Biochemist: The target is a YHS domain-containing protein from Flavobacteriia: MRKFIIIILAFVSFGINAQQTDYNLKKGYAAEGYDVTEYFNNKAVEGHKDFTHAYDGVKFKFANQANLDKFKANPTQFLPQYGGYCAYAVADKGKKVGVDPETFEIRDGKLYLFYNSWGNNTLENWTEEGPEKLKAQADAAWAKVQYEKS

The starting binder is a nanobody: QVQLQESGGGLVQAGGSLRLSCAASGGSFIIDAMAWFRQAPGKAREFAAGIEFYLDRTDYEDSVKGRFTISRDNAKNTMYLQMNSLKPEDTAVYYCAAVTGAGSGDPGSEDYYDYWGKGTQVTVSS

This is the structural model for those sequences.
């Protein structure tokens, strides 16, 4: 009984040390250091170093204390989809690509971020090709890569 | 922290060729773009060539188009600059630059890039 429990607990301990979702970090912060709550007010706003919070080992910045408190009350409401990697690149190629924090979409209560550089605005591609179709593709592709550390 | 190490610089006669390499290291990161900047004596540091890592789009300063070719090895986080038909005016210190996450603004600007190498000297004699 005790040996069997120890084996089970050891196995469960390895299983419980579960993989964490990979996030796109810039200077140690998710969402390029932008306030994830402000996107839900249709604004791209940089966070401040004085208002930070770590959620599930990932650091976030906020523009003010009120936004930080809002995030702490319900963090999962504000998390960017696909770890804050480009939603279009995940949908199109299953590829983790950085984003322009000014290029975003709120759709069905969820935050999507997009690559927009070198003359390539992927939010435009996402919109033209069909966000609902690409969201389904991105969800399927993300399930395969979400725990791979970059 | 991303660390960048240039190599392949040296002295070459006009009309010759050199190949520069830049290796990126330093833990877990996604590089979104890399570029070569160059600084001739007494001049500002200027963009020469760049490549973005999503679709391999490239850009070149006009005076090097057709002579320089930028490329990369995704497996090694290494960027290359093949420099052909070298001219004395190509003499400069060549700096590798990189950005993690999409840079803000113009990829031809120094402010687009977060990380910089120490540079490698290229000298083209006549």
């Amino acid at each position: 009984m005790r040996k069997f429990i120890i084996i089970i607990l050891a196995f469960v301990s390895f299983g419980i040390n579960a993989q964490q979702t990979d996030y796109n970090l810039k200077k140690g912060y998710a969402a390029e250091g932008y306030d994830v709550t402000e996107y839900f007010n249709n604004k791209a706003v940089e966070g401040h170093k004085d208002f930070t919070h770590a959620y599930d080992g990932v650091k976030f910045k906020f523009a003010n204390q009120a936004n930080l408190d809002k995030f702490k009350a319900n963090p999962t409401q504000f998390l960017p989809q696909y770890g804050g990697y480009c939603a279009y690149a995940v949908a199109d190629k299953g590829k983790k690509v950085g984003v322009d924090p000014e290029t975003f979409e709120i759709r069905d209560g969820k935050l999507y971020l997009f690559y927009n550089s070198w003359g390539n605005n992927t939010l435009e591609n996402w919109t033209e090709e069909g966000p609902e179709k690409l969201k389904a593709q991105a969800d399927a592709a993300w399930a395969k890569v979400q725990y791979e550390k970059s | 922290q991303v660390q960048l190490q240039e190599s392949g610089g040296g002295l070459v006669q006009a009309g010759g060729s050199l190949r520069l390499s830049c290796a990126a290291s330093g833990g877990s990161f996604i590089i979104d773009a890399m570029a070569w900047f160059r600084q001739a004596p007494g001049k500002a540091r200027e963009f020469a060539a760049g490549i973005e890592f999503y679709l391999d789009r490239t850009d070149y300063e006009d005076s090097v188009k057709g002579r320089f070719t930028i490329s990369r090895d995704n497996a090694k986080n290494t960027m290359y600059l093949q420099m052909n038909s070298l001219k004395p005016e190509d003499t400069a210190v060549y700096y590798c630059a990189a950005v993690t996450g999409a840079g803000s603004g113009d990829p031809g600007s120094e402010d687009y890039y977060d990380y910089w190498g120490k540079g490698t000297q290229v000298t083209v004699s006549s």

Where do they meet?

Structural biologist: Mostly on target loops. Binder Ala33, Glu52 and Pro107 surround target Trp118, binder Tyr54 rests against target Ala89, Val97 and Tyr115, and binder Asp114 pairs with target Lys26. Numbering is sequential along each chain, not by antibody convention. All structures and binding effects here are computed, not measured.

Biochemist: What does S104K do in CDR3?

Structural biologist: Computed binding goes up, making this the running best. Serine has no lasting partner, whereas the longer, positive lysine forms a salt bridge with target Glu46. Binder Thr100 also gains a backbone hydrogen bond to target Lys26.

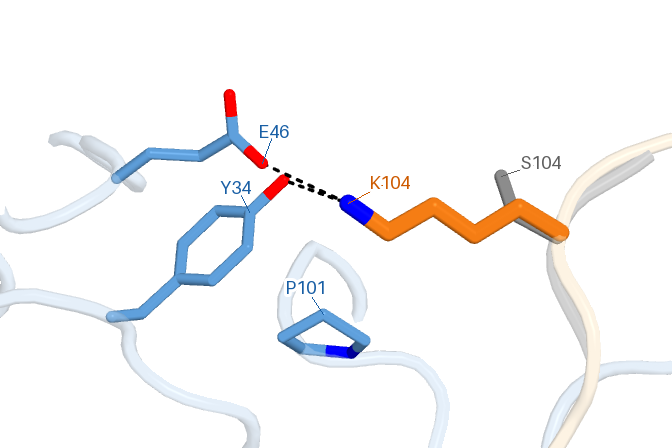
S104K near target Tyr34, Glu46 and Pro101, with the old side chain gray, the new one orange and target residues blue. The close-ups each come from a single predicted structure, whose polar contacts are dashed; the discussion ignores those that don't recur across predictions.

Biochemist: And I51V, Y54N and R57W in CDR2?

Structural biologist: That variant is far inferior by the score. No reliable pose emerges, so new contacts cannot explain it. Removing Tyr54's ring, or Arg57's hydrogen bonds to the backbone of target Trp118 and Gly119, may contribute.

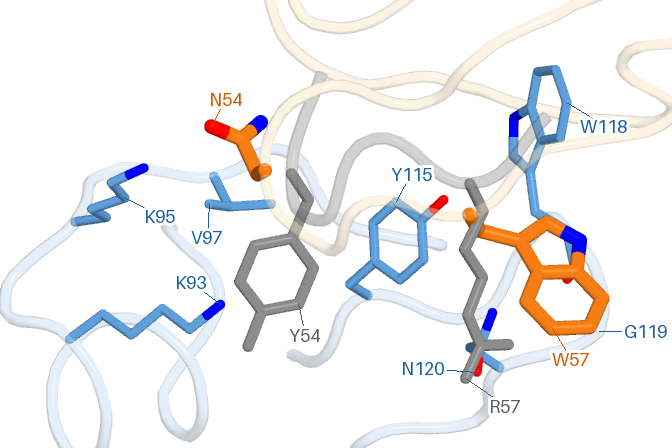
Y54N and R57W with target Val97, Tyr115, Trp118 and Gly119.

Biochemist: What about A33Y in CDR1 with Y54K?

Structural biologist: They are expected to hurt badly, and the binder's placement is again uncertain. Tyrosine might crowd target Trp118 where alanine fits, and lysine may suit Tyr54's largely nonpolar patch poorly.

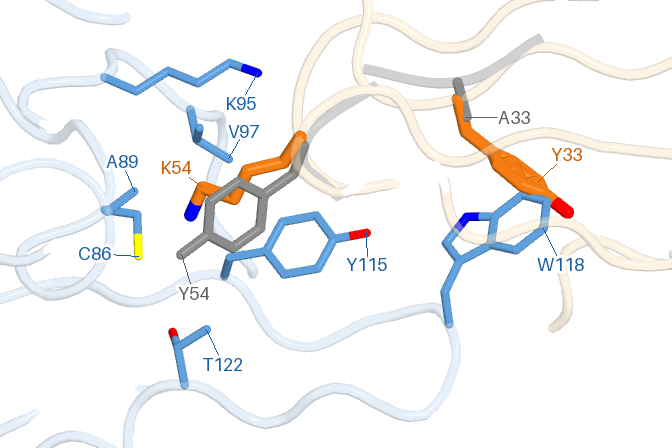
A33Y and Y54K laid onto the earlier pose, near target Ala89, Val97, Tyr115 and Trp118.

Biochemist: How do R57I, A102S and G103F fare?

Structural biologist: Together they are predicted to be helpful, and all are kept. Ile57 trades arginine's hydrogen bonds for packing against target Trp118. In CDR3, Ser102 moves from target Val99 to Glu32 and Pro101. Where glycine only grazes target Lys26, Phe103 covers target Gly98, Val99, Tyr115 and Ser117. Added burial plausibly helps, though no change is isolated.

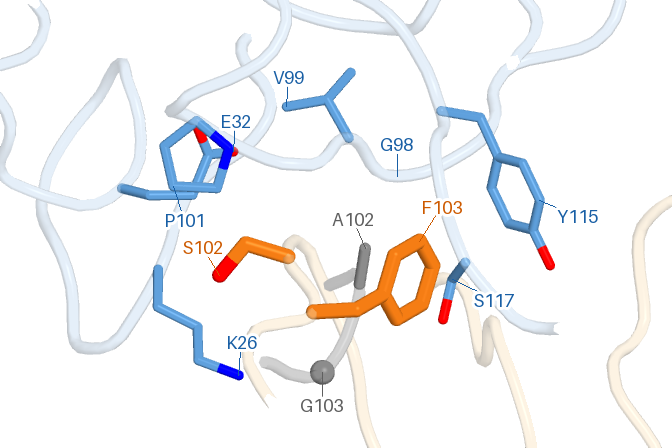
A102S and G103F among target Glu32, Val99, Pro101 and Tyr115.

Biochemist: What happens with G101T, F103M and K104M?

Structural biologist: Computed binding goes down sharply. Thr101 hydrogen-bonds to target Glu32 but gives up glycine's backbone bonds to target Asn24 and Val99. Met103 finds no stable contact, and neutral Met104 cannot keep lysine's salt bridges to target Glu46 and Glu102. Any of these losses could matter.

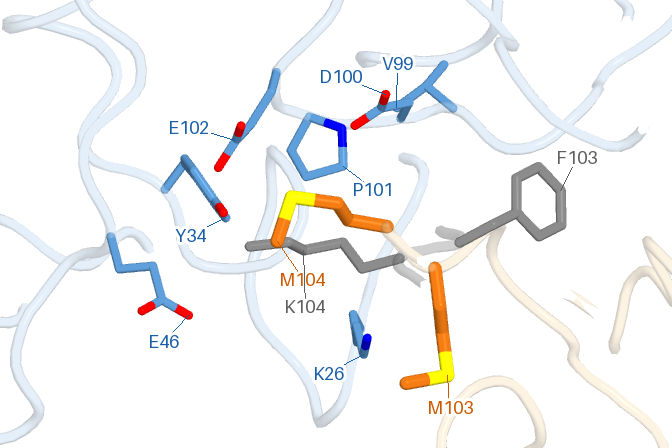
F103M and K104M near target Glu46, Val99 and Glu102.

Biochemist: And F103W alone?

Structural biologist: It is predicted to be very harmful. Tryptophan leaves phenylalanine's patch to lie against target Lys26, and binder Lys104 loses its bridge to target Glu46. The larger ring probably fits poorly and disturbs the loop.

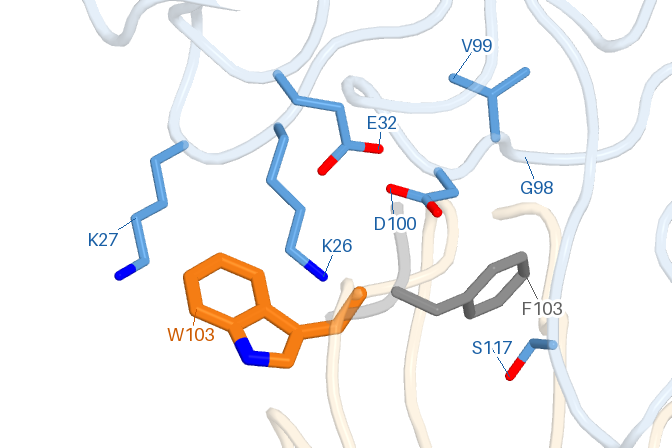
F103W with target Lys26, Gly98, Val99 and Ser117.

Biochemist: What of T100A, S102F and D114E?

Structural biologist: By the score, they are far inferior to the running best. Ala100 and Glu114 preserve their links to target Lys26, and Phe102 lies against target Asp100 and Pro101. However, binder Phe103 loses its hold on target Gly98 and Val99, perhaps displaced by its bulky neighbor.

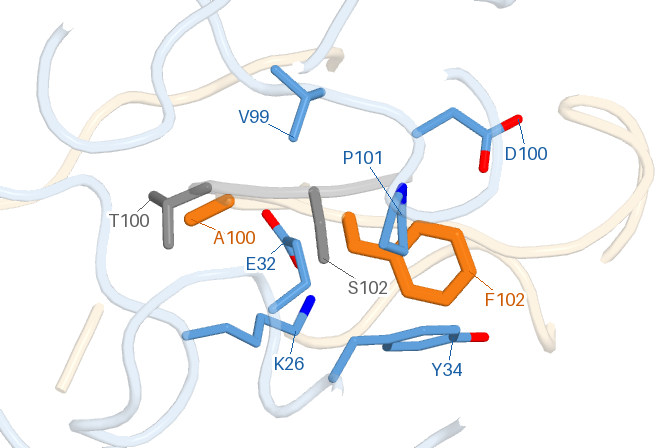
S102F and T100A near target Lys26, Glu32, Asp100 and Pro101.

Biochemist: How about L55F in CDR2 with P107T in CDR3?

Structural biologist: The pair is expected to help and joins the running best. Leucine only brushes target Asn120, while the broader Phe55 meets target Tyr115, Asn120 and Thr122. Thr107, like proline, sits against target Trp118. Binder Ser102 also shifts from target Lys26 to bond with the backbone of target Gly98 and Val99. Either change could be responsible.

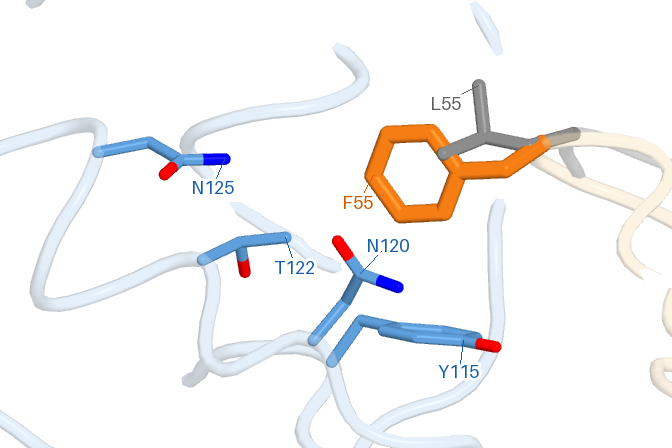
L55F beside target Tyr115, Asn120 and Thr122.

Biochemist: What do S28Y, Y54F and S102P do?

Structural biologist: Computed binding goes down steeply, and the pose moves. Phe54 lacks the hydroxyl for bonding to target Asp92. Pro102, with neither a hydroxyl nor a backbone NH, loses serine's hydrogen-bond network. Tyr28, in CDR1, has no settled partner.

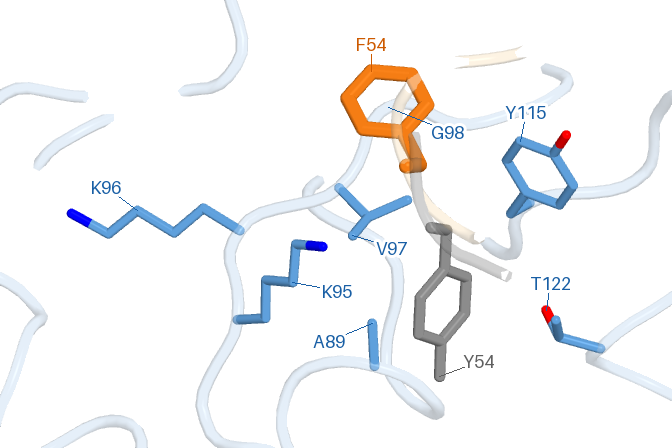
Y54F near target Ala89, Lys95, Val97 and Tyr115.

Biochemist: And S28Y by itself?

Structural biologist: It is predicted to be harmless, but brings no clear gain and is not kept. Tyrosine leans on target Lys149 and Ser150, which serine scarcely reaches. This suggests that the previous drop comes from Y54F, S102P or both.

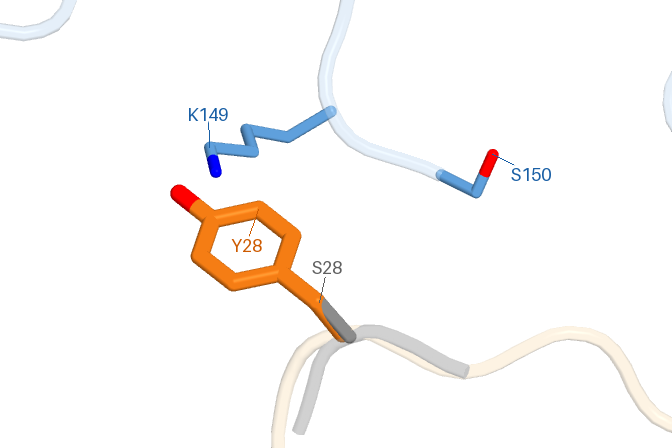
S28Y beside target Lys149 and Ser150.

Biochemist: What about I30L, F55Y and I57F?

Structural biologist: They are expected to hurt greatly. In CDR1, Leu30 still touches target Ser150. Tyr55 exchanges target Asn120 for Lys93, and Phe57 spans target Trp118 and Asn120. Those contacts look reasonable, but binder Ser102 loses its bonds to target Gly98 and Val99, so the cost may be indirect.

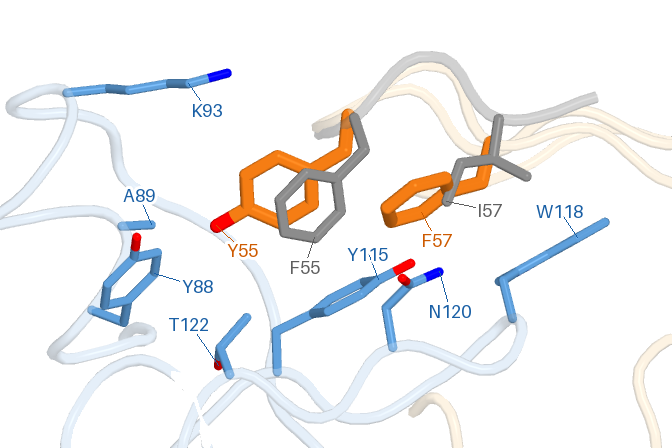
F55Y and I57F with target Lys93, Tyr115, Trp118 and Asn120.

Biochemist: And F103K with Y112F?

Structural biologist: That variant is markedly inferior by the score. Lys103 retains a backbone bond to target Ser117 but loses the ring's packing, which in the running best involves target Lys26, Glu32 and Pro101. Phe112, lacking a hydroxyl, loses its own bond to target Ser117. Both losses may count.

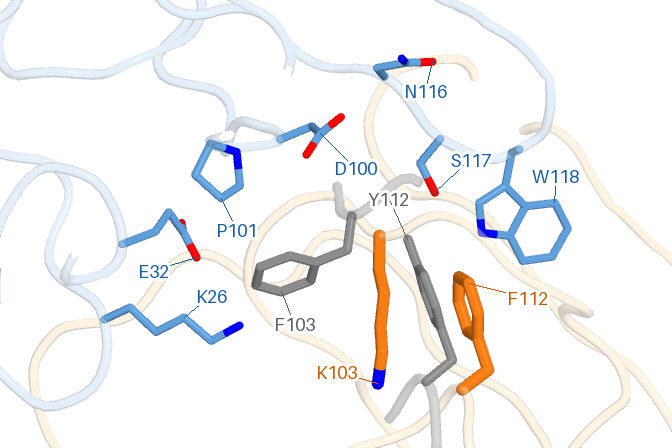
F103K and Y112F near target Lys26, Glu32, Pro101 and Ser117.

Biochemist: How do K104R and T107I compare?

Structural biologist: Computed binding goes down. Arg104 gains a salt bridge to target Asp100 but lacks lysine's backbone bond to target Asn116. Ile107 still contacts target Trp118, so the contacts alone leave the cause unclear.

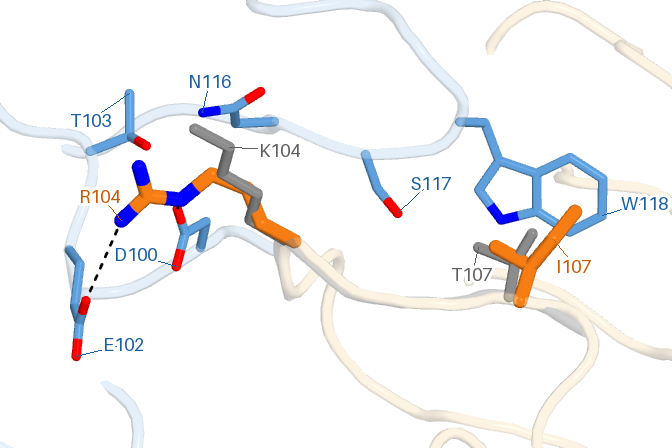
K104R and T107I with target Asp100, Asn116 and Trp118.

Biochemist: And K104R on its own?

Structural biologist: Computed binding is about level, so lysine stays. Arginine keeps the backbone bond to target Asn116 and adds bridges to target Asp100 and Glu102, possibly offset by the cost of stripping water from charges. That implicates T107I in the preceding drop, at least alongside arginine.

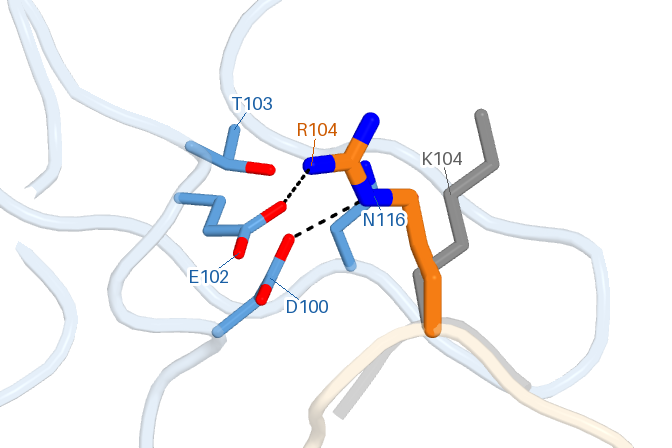
K104R near target Asp100, Glu102 and Asn116.

Biochemist: What follows from E52S and K104H?

Structural biologist: The combination is predicted to be strongly harmful. The shorter Ser52, in CDR2, stays against target Trp118 but loses glutamate's hydrogen bond to target Tyr115, from which binder Tyr54 also separates. His104 bonds to target Asp100 instead of Asn116. The two effects cannot be separated.

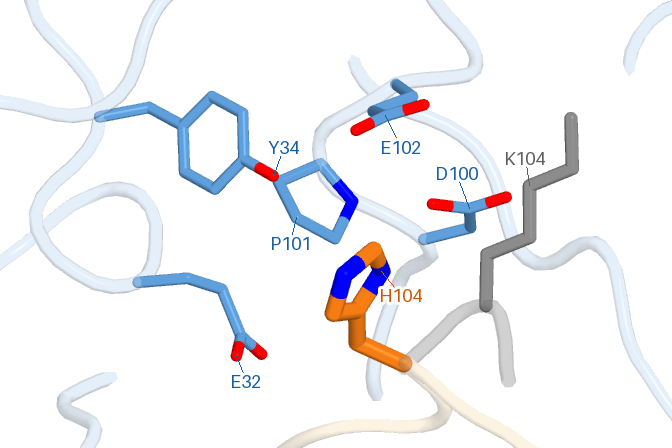
K104H near target Asp100, Pro101 and Glu102, with the old binder laid onto the new pose.

Biochemist: What does D32N do in CDR1?

Structural biologist: Computed binding goes down a long way. Asparagine retains the bond to target Gly98's backbone, yet binder Ser102 loses its bond there, and binder Tyr54 loses contact with target Tyr115. Aspartate's charge may help organize the neighboring loops, though its direct contact does not explain the result.

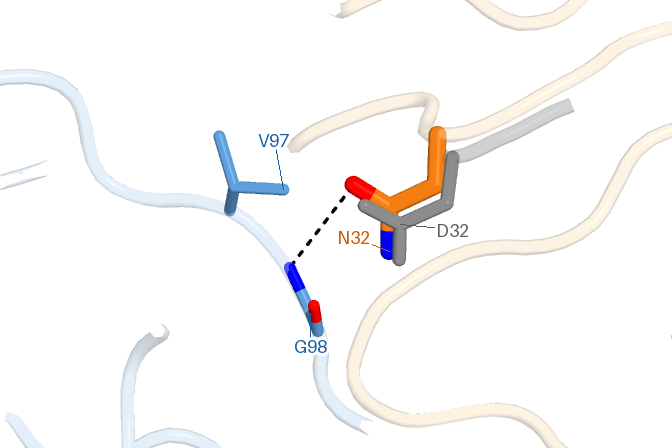
D32N beside target Val97 and Gly98.

Biochemist: Which design is best overall?

Structural biologist: The one carrying L55F, R57I, A102S, G103F, S104K and P107T. It is far superior to the start by the score, with a confidently predicted interface: QVQLQESGGGLVQAGGSLRLSCAASGGSFIIDAMAWFRQAPGKAREFAAGIEFYFDITDYEDSVKGRFTISRDNAKNTMYLQMNSLKPEDTAVYYCAAVTGSFKGDTGSEDYYDYWGKGTQVTVSS

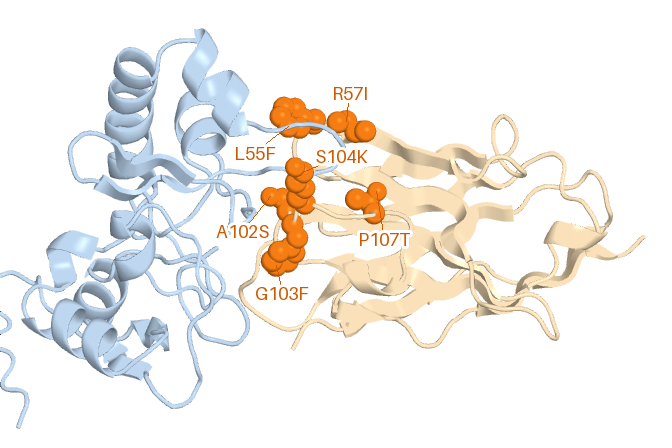
The final complex, with the target pale blue, the binder pale orange and side chains that differ from the start as orange spheres.

Biochemist: So what does this target want from a binder?

Structural biologist: The predictions favor aromatic packing around target Tyr115, supplied by binder Tyr54 and Phe55, and nonaromatic side chains around target Trp118, supplied by binder Ala33, Ile57 and Thr107. In CDR3 they favor a small hydrogen-bonding residue at 102, phenylalanine at 103, and lysine or arginine at 104. They also favor keeping binder Asp32 at target Gly98 and, less certainly, the hydrogen bonds from binder Glu52, Tyr54 and Tyr112 to target Tyr115, Asp92 and Ser117, respectively.

The clearest things to avoid in the binder are tryptophan at 103 and asparagine at 32. Combined changes also caution against replacing Tyr54, putting proline or phenylalanine at 102, or putting isoleucine at 107. Extra contact with the target's C-terminus brings no predicted benefit, and new packing appears most useful when the nearby backbone hydrogen bonds are kept or replaced.